The binder covered a helical surface of a DUF2564 domain-containing protein from Paenibacillus, where a strip of nonpolar side chains ran between glutamates, glutamines and other polar residues.

Target sequence: MSRYDSSLQSQNPISQAQNSVEKAHNAVKQAESHPSGQMIEQAEAAVEKAQRSIEQASLSHNQEPVQLAADMLAEDESSLHSLKPIEE

Starting minibinder, 88 residues: SLAYIRKMIDEASSHQERMEAAREFKAYAKAAKKLGLVSDEIINLLISLREKLKKYRDEYIAAGQKINASLTKIKILRASILIESLQN

Computed backbone of the complex, before any changes:
């Protein structure tokens, strides 16, 4: 059971979307802390991956957790949009 | 090609088609920037796409399709960043 939560979550589209949104949120927070061009690009890629996961999860019957994930991601994208990359 | 992208934008009617058109244009525009092939036509089509995405978002909100609205907002924000990047 030591790998229970990680393995089971990756098999569920809603869990996959929630995990991807969490990763995107963390990447956006890192870019806010150090807005290098690389960190911003990594955060952008993480947001794009999370969008695709949400699109897959939105085909499920349970819309509430998917709506929450989409709202969180849109907020993170808004934060990312305001960043200006620092040189070097 | 840009003609293919314009056709995708003009013909997109489902949410999935609309999100796919935005993704394909983003990839095309970023590639054009890396190759130094940015043109006013690309920028103007991006602006047109952003205006269409704003319409789609408003339609989704009016229809109570909140997940689609949130995902469309992300594409609107990303288009704004890309337009600014290509104009500099």
């Amino acid at each position: 059971m030591s790998r229970y939560d990680s393995s089971l979550q990756s098999q569920n589209p809603i869990s996959q979307a929630q995990n991807s949104v969490e990763k995107a949120h963390n990447a956006v927070k890192q870019a806010e802390s150090h807005p290098s061009g690389q960190m911003i690009e990594q955060a952008e890629a993480a947001v794009e991956k999370a969008q695709r996961s949400i699109e897959q999860a939105s085909l499920s019957h349970n819309q509430e957790p998917v709506q929450l994930a989409a709202d969180m991601l849109a907020e993170d994208e808004s934060s990312l949009h305001s960043l200006k990359p620092i040189e070097e | 090609s840009l003609a293919y992208i314009r056709k995708m934008i003009d013909e997109a009617s489902s949410h999935q088609e609309r999100m796919e058109a935005a993704r394909e244009f983003k990839a095309y525009a970023k590639a054009a920037k890396k190759l130094g092939l940015v043109s006013d036509e690309i920028i103007n089509l991006l602006i047109s796409l952003r205006e269409k995405l704003k319409k789609y978002r408003d339609e989704y909100i009016a229809a109570g399709q909140k997940i689609n609205a949130s995902l469309t907002k992300i594409k609107i924000l990303r288009a704004s960043i890309l337009i600014e990047s290509l104009q500099n």

All structures and binding changes described here were predicted by computation, not seen in experiments.

At the start, the binder's fourth helix laid I67, L71, I74, L77 and I81 along this surface. Its K75 and R78 formed salt bridges with target E48 and E77 respectively, and R23 reached in from the second helix. Each step below was made on the best design so far, the baseline, and compared with it.

In step 1, R23Y+K66Y improved predicted binding. Binder R23 had paired with target E55 but also lay against the like-charged R52, whereas the tyrosine rested on E48 alone. Binder K66 had leaned on target Q67, which Y66 only grazed. Elsewhere, salt bridges appeared from binder E20 to target R52 and from binder K30 to target E41 and E44, while binder I74 and L77 lost touch with target Q51 and H81. Better charge pairing may have helped, though neither replacement can be credited separately. Both entered the baseline.

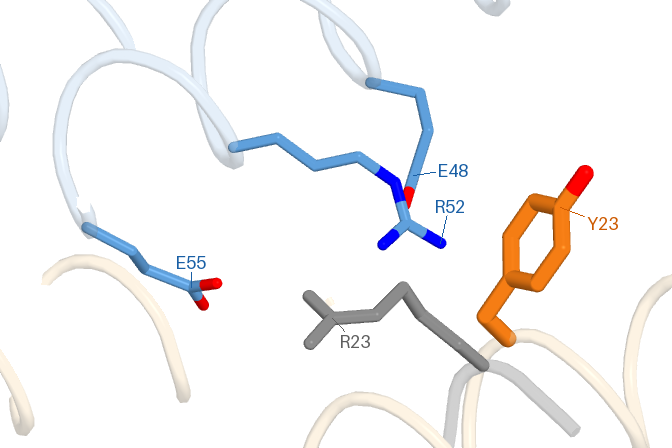
R23Y near target E48, R52 and E55, with the old side chain gray, the new one orange and target residues blue. Dashes in these pictures mark polar contacts in a single prediction; only those that persist from model to model count as bonds in the text.

Step 2, I74L+R78Y, was predicted to be very harmful. Binder I74 had nestled against target L73, A74 and E77, while R78 had formed salt bridges with target E48 and E77 and a hydrogen bond to the E44 backbone. Tyrosine cannot supply that charge, but the variant could not be placed reliably, so its new contacts were unknown.

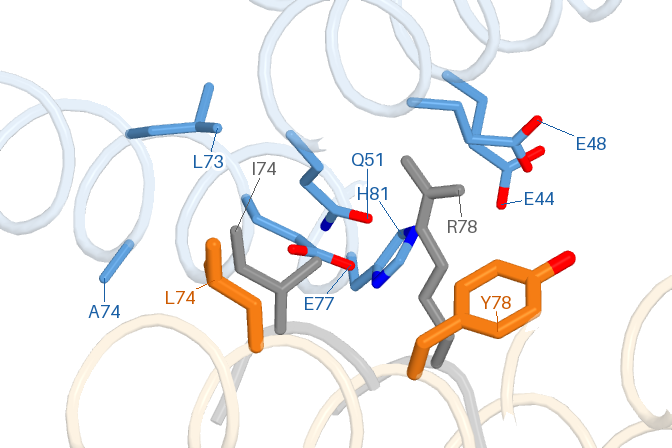
I74L+R78Y beside target E44, E48, L73, A74 and E77.

With I67L+L71D in step 3, the modelled interaction got far weaker, and no dependable binding arrangement emerged. Binder I67 had sat against target S58, V66 and Q67, and binder L71 against target Q51, I54 and E55. An aspartate there would bring negative charge next to a nonpolar side chain and a glutamate, a plausible cost.

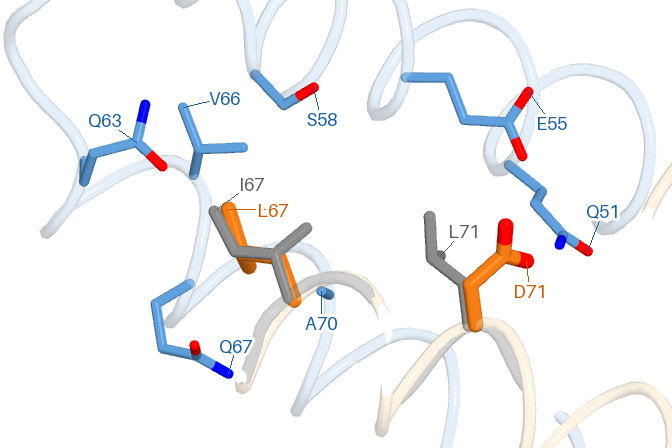
I67L+L71D laid onto the earlier design's pose, near target Q51, E55, S58, V66 and Q67.

Step 4 introduced K30V+L77K, and predicted binding was greatly reduced. Binder K30 had bridged to target E41 and E44, whereas valine made no lasting contact. Binder L77 had covered target E77 and S78, and lysine offered only a hydrogen bond to S78. That bond apparently could not repay the lost charge pairing and packing.

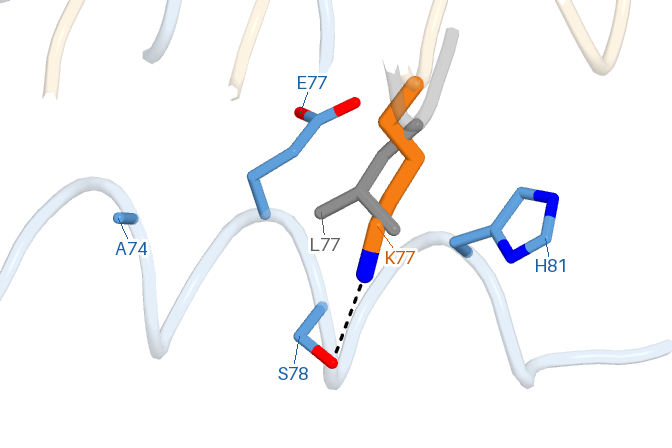
L77K among target A74, E77, S78 and H81.

The modelled interface deteriorated sharply with I67H+K75S in step 5. Histidine put a polar ring where the binder's isoleucine had met target V66, and serine removed the charge that had paired with target E48. Either could have mattered, but the binder's position was too uncertain to tell.

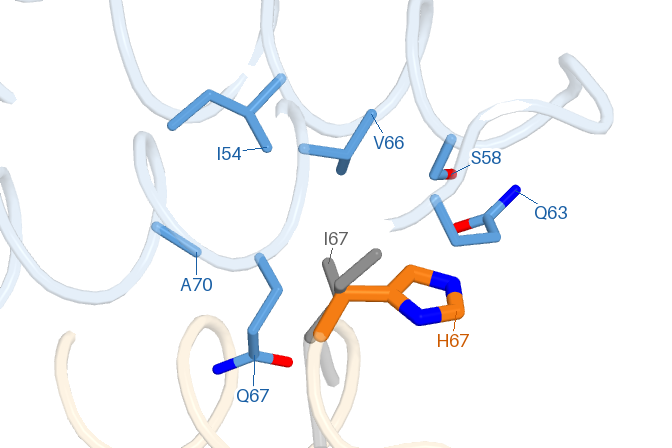
I67H near target I54, S58, Q63, V66 and Q67.

Step 6, K30L+R78V, gave a design predicted to bind much more weakly, without a trustworthy pose. Between them, binder K30 and R78 had engaged target E41, E44, E48 and E77. Nonpolar side chains cannot form salt bridges, so this acidic patch probably lost important partners.

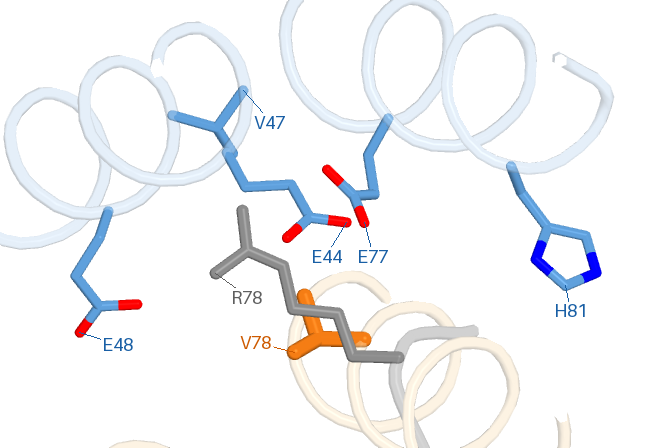
R78V facing target E44, V47, E48 and E77.

In step 7, M19V+R78K greatly reduced predicted binding. Binder M19 had only brushed target Q51 and E55, and valine still brushed E55. The lysine paired with target E44 and lay against E77, but lacked arginine's salt bridges to E48 and E77. Binder E20, Y23 and K30 also lost contacts, while Y66, I74 and K75 gained some. Mild-looking replacements had thus rearranged the interface, leaving no single clear cause.

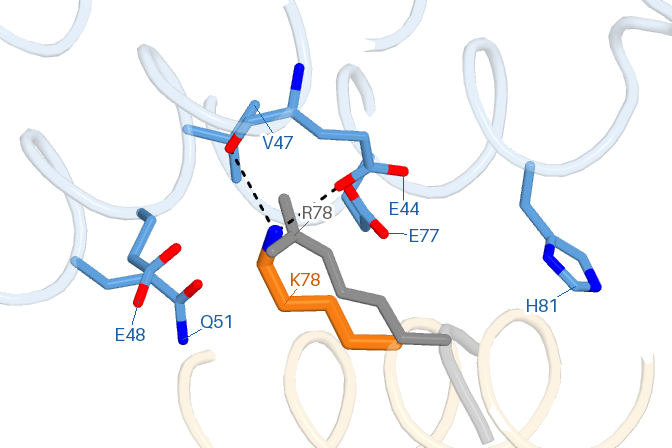
R78K with target E44, E48, Q51 and E77.

M19K+I67D, step 8, was predicted to be strongly harmful and left the binder's placement unresolved. Binder M19 had been peripheral, but I67 had fitted against target V66 and its neighbours. Burying a carboxylate means stripping away its water, which made the aspartate the likelier suspect.

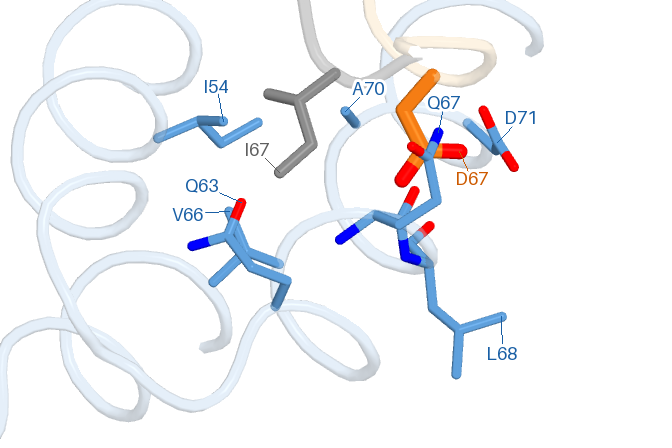
I67D superimposed on the earlier design's pose, near target I54, Q63, V66, Q67 and D71.

Step 9 combined K26L+R78Y, and the modelled interaction became far weaker. Leucine gave up the salt bridge from binder K26 to target E44. Tyrosine touched and hydrogen-bonded to target E77, but lost arginine's hold on E44 and E48. Binder K34 took over target E41 from binder K30. As in step 6, withdrawing positive charge from the acidic patch seemed costly.

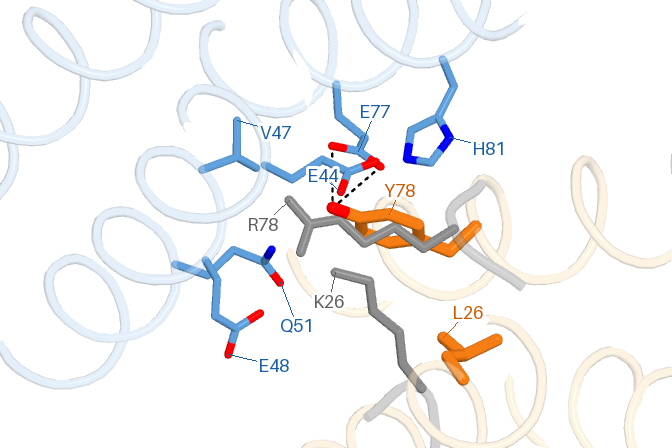
K26L+R78Y near target E44, E48, Q51 and E77.

Predicted binding also fell steeply with L77Y+R78H in step 10. A bulky ring replaced the binder leucine that had lain on target E77 and S78, and a shorter, mostly neutral histidine replaced the arginine. Both shape and charge may have suffered, though there was no reliable complex to inspect.

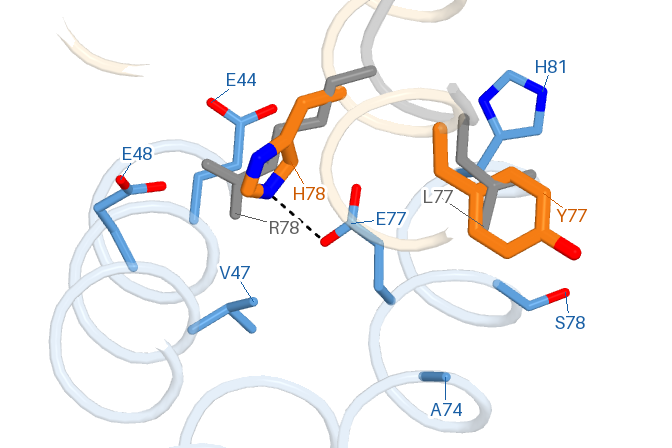
L77Y+R78H beside target E44, E48, E77, S78 and H81.

In step 11, L71R+I81M made the modelled interface deteriorate badly, and the pose became uncertain. Binder L71 had covered target I54, and binder I81 had rested on target H81. Although target E55 was close by, arginine may have been a poor substitute for leucine's compact nonpolar surface. Methionine's share could not be separated.

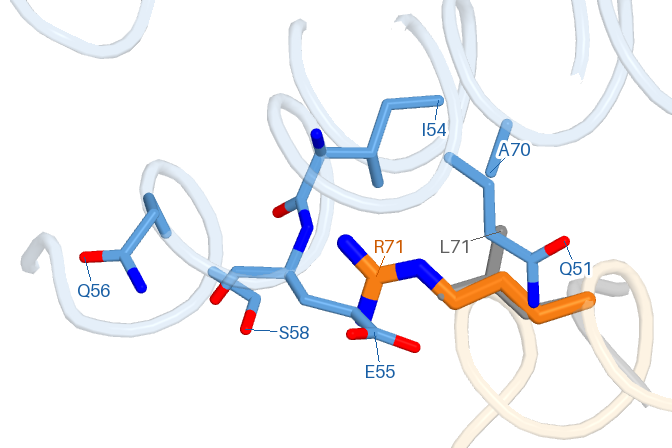
L71R overlaid on the earlier design's pose, with target Q51, I54, E55 and S58.

The design from step 12, Y66K+R78K, was predicted to bind far more weakly and had no well-defined placement. It restored the original lysine at a binder position that only skimmed target Q67, and exchanged arginine's broad hydrogen-bonding group for a single amine. Since positive charge remained at position 78, the old contacts did not readily explain so large a loss.

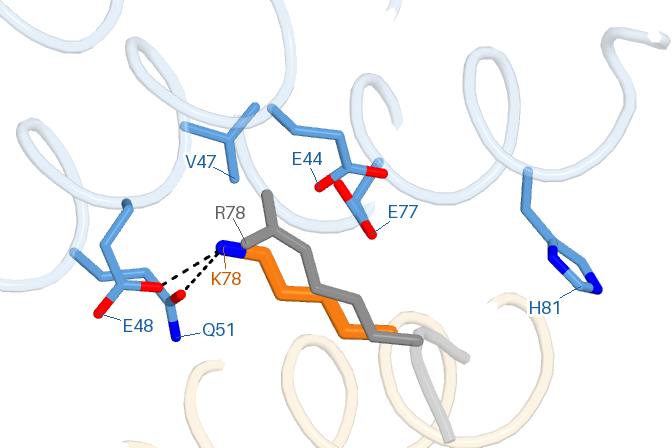
R78K near target E44, V47, E48, E77 and H81.

With K75N+R78K in step 13, the modelled interaction got stronger. Binder K75 had paired with target E48, while asparagine instead hydrogen-bonded to target Q51. The new K78 kept arginine's bond to the target E44 backbone and its salt bridge to E77, and also paired with the E44 side chain. Binder K26 picked up target E48, and binder Y23 and I74 gained contact with target R52 and Q51, although binder K30 let go of target E44.

R78K had been part of the losses in steps 7 and 12, so its value may have depended on the accompanying replacement. Here the acidic patch seemed to keep its partners while target Q51 gained one. K75N+R78K joined R23Y+K66Y in the baseline.

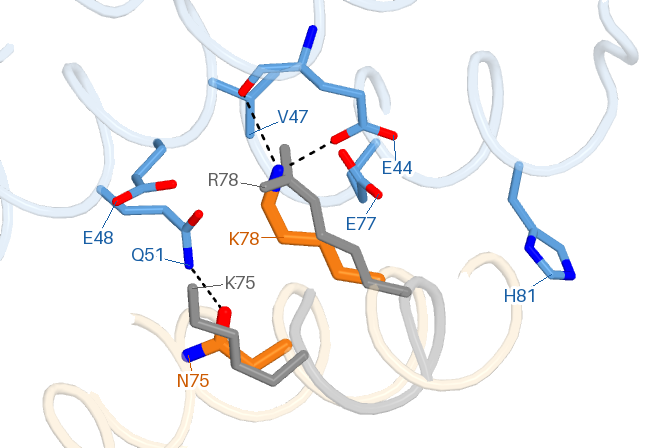
K75N+R78K facing target E44, E48, Q51 and E77.

Step 14, E20D+L71K, was predicted to be very harmful, with no credible pose. Aspartate shortened the binder side chain that had reached target R52, and lysine put a charge where leucine had covered target I54. Charges of either sign at binder position 71 had now accompanied large losses, suggesting a need for nonpolar packing.

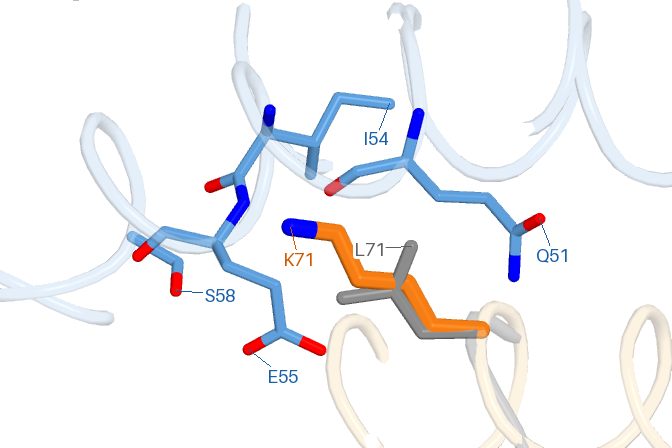
L71K laid onto the earlier design's pose, beside target Q51, I54, E55 and S58.

S70R+I74Y sharply reduced predicted binding in step 15. The binder's small S70 had fitted against target A70 and hydrogen-bonded to D71, while binder I74 had met target Q51, L73, A74 and E77. Larger side chains may have crowded these closely apposed helices, but the resulting complex was too doubtful to confirm it.

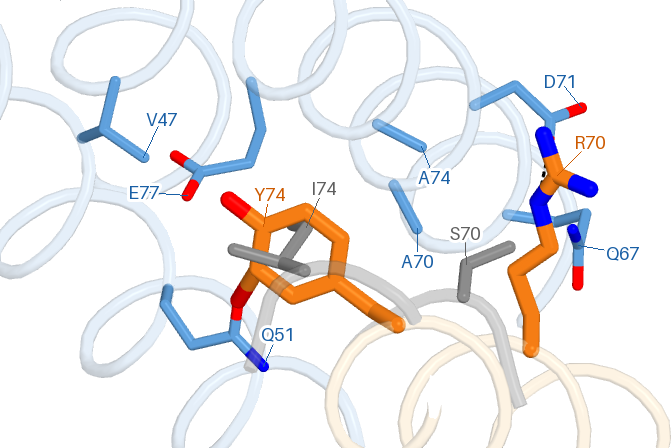
S70R+I74Y near target Q51, A70, D71, A74 and E77.

In step 16, Q16N+N68L left the modelled interaction much weaker. Binder Q16 had made only glancing contact with target E55 and Q56, and asparagine made no persistent contact. Neither side chain at binder position 68 held on to the target. Elsewhere, binder Y23, K30 and I67 lost target E48, E41 and S58 respectively, while binder L71 gained a backbone hydrogen bond with target Q51. The effect seemed indirect, and its origin was unclear.

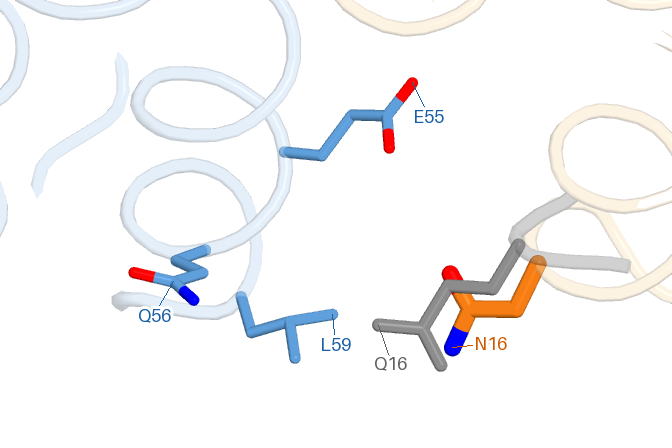
Q16N with target E55, Q56 and L59.

The modelled interface deteriorated severely in step 17, with I67R+I74F, and the binder could not be positioned with confidence. Arginine brought charge and length to the site beside target V66, and phenylalanine brought a rigid ring to the site beside target L73 and A74. The result fitted a preference for isoleucine at both binder positions, without isolating either.

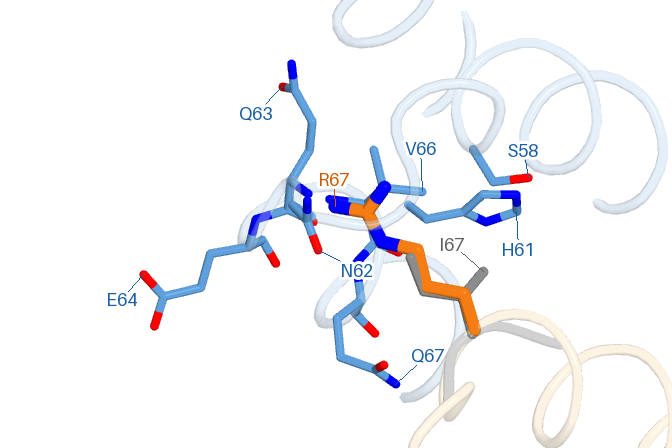
I67R superimposed on the earlier design's pose, near target S58, Q63, V66 and Q67.

Step 18, A22L+Y23R, was predicted to be helpful. Neither alanine nor leucine at binder position 22 had a stable target contact. Binder Y23 had lain against target E48, Q51 and R52, whereas the restored arginine only grazed E48. Binder M19 now settled onto target E48 and Q51, and binder S80 onto target H81. The salt bridges from binder E20 to target R52 and binder K26 to target E48 disappeared, as did the bond from binder K78 to the target E44 backbone.

Perhaps the pair shifted the second helix, bringing M19 into play without returning R23 to its old place beside target R52. Both replacements were kept.

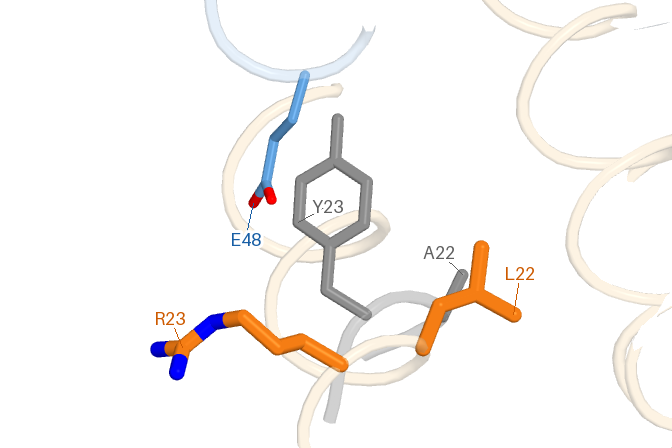
A22L+Y23R near target E48, with the old binder laid onto the new pose.

This design was the best overall and was predicted to bind far more tightly than the start. With position 23 back to arginine, it carried A22L+K66Y+K75N+R78K.

Final sequence: SLAYIRKMIDEASSHQERMEALREFKAYAKAAKKLGLVSDEIINLLISLREKLKKYRDEYIAAGQYINASLTKINILKASILIESLQN

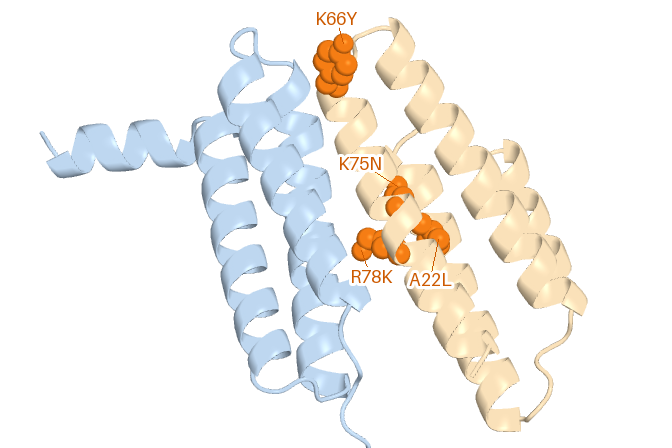
The final complex, with the target pale blue, the binder pale orange and the side chains of A22L+K66Y+K75N+R78K as orange spheres.

For this target, the predictions favored a binder helix with an aliphatic face: I67 against target V66, L71 against target I54, I74 against target L73 and A74, and L77 and I81 around target H81. Small polar binder residues complemented it, with S70 hydrogen-bonding to target Q67 and D71, and N75 to target Q51. The acidic edge was best served by positive side chains, with binder K26 and K30 pairing with target E41 and binder K78 lying against target E77. On the second helix, M19 added flexible nonpolar contact with target E48, Q51 and R52.

The predictions disfavored charge at binder positions 67, 71 and 77, extra bulk at 70 and 74, and uncharged side chains at 26, 30 and 78. Because every replacement came with a partner, these preferences were inferences from combinations, and even a conservative exchange such as R78K fared differently from one pairing to another.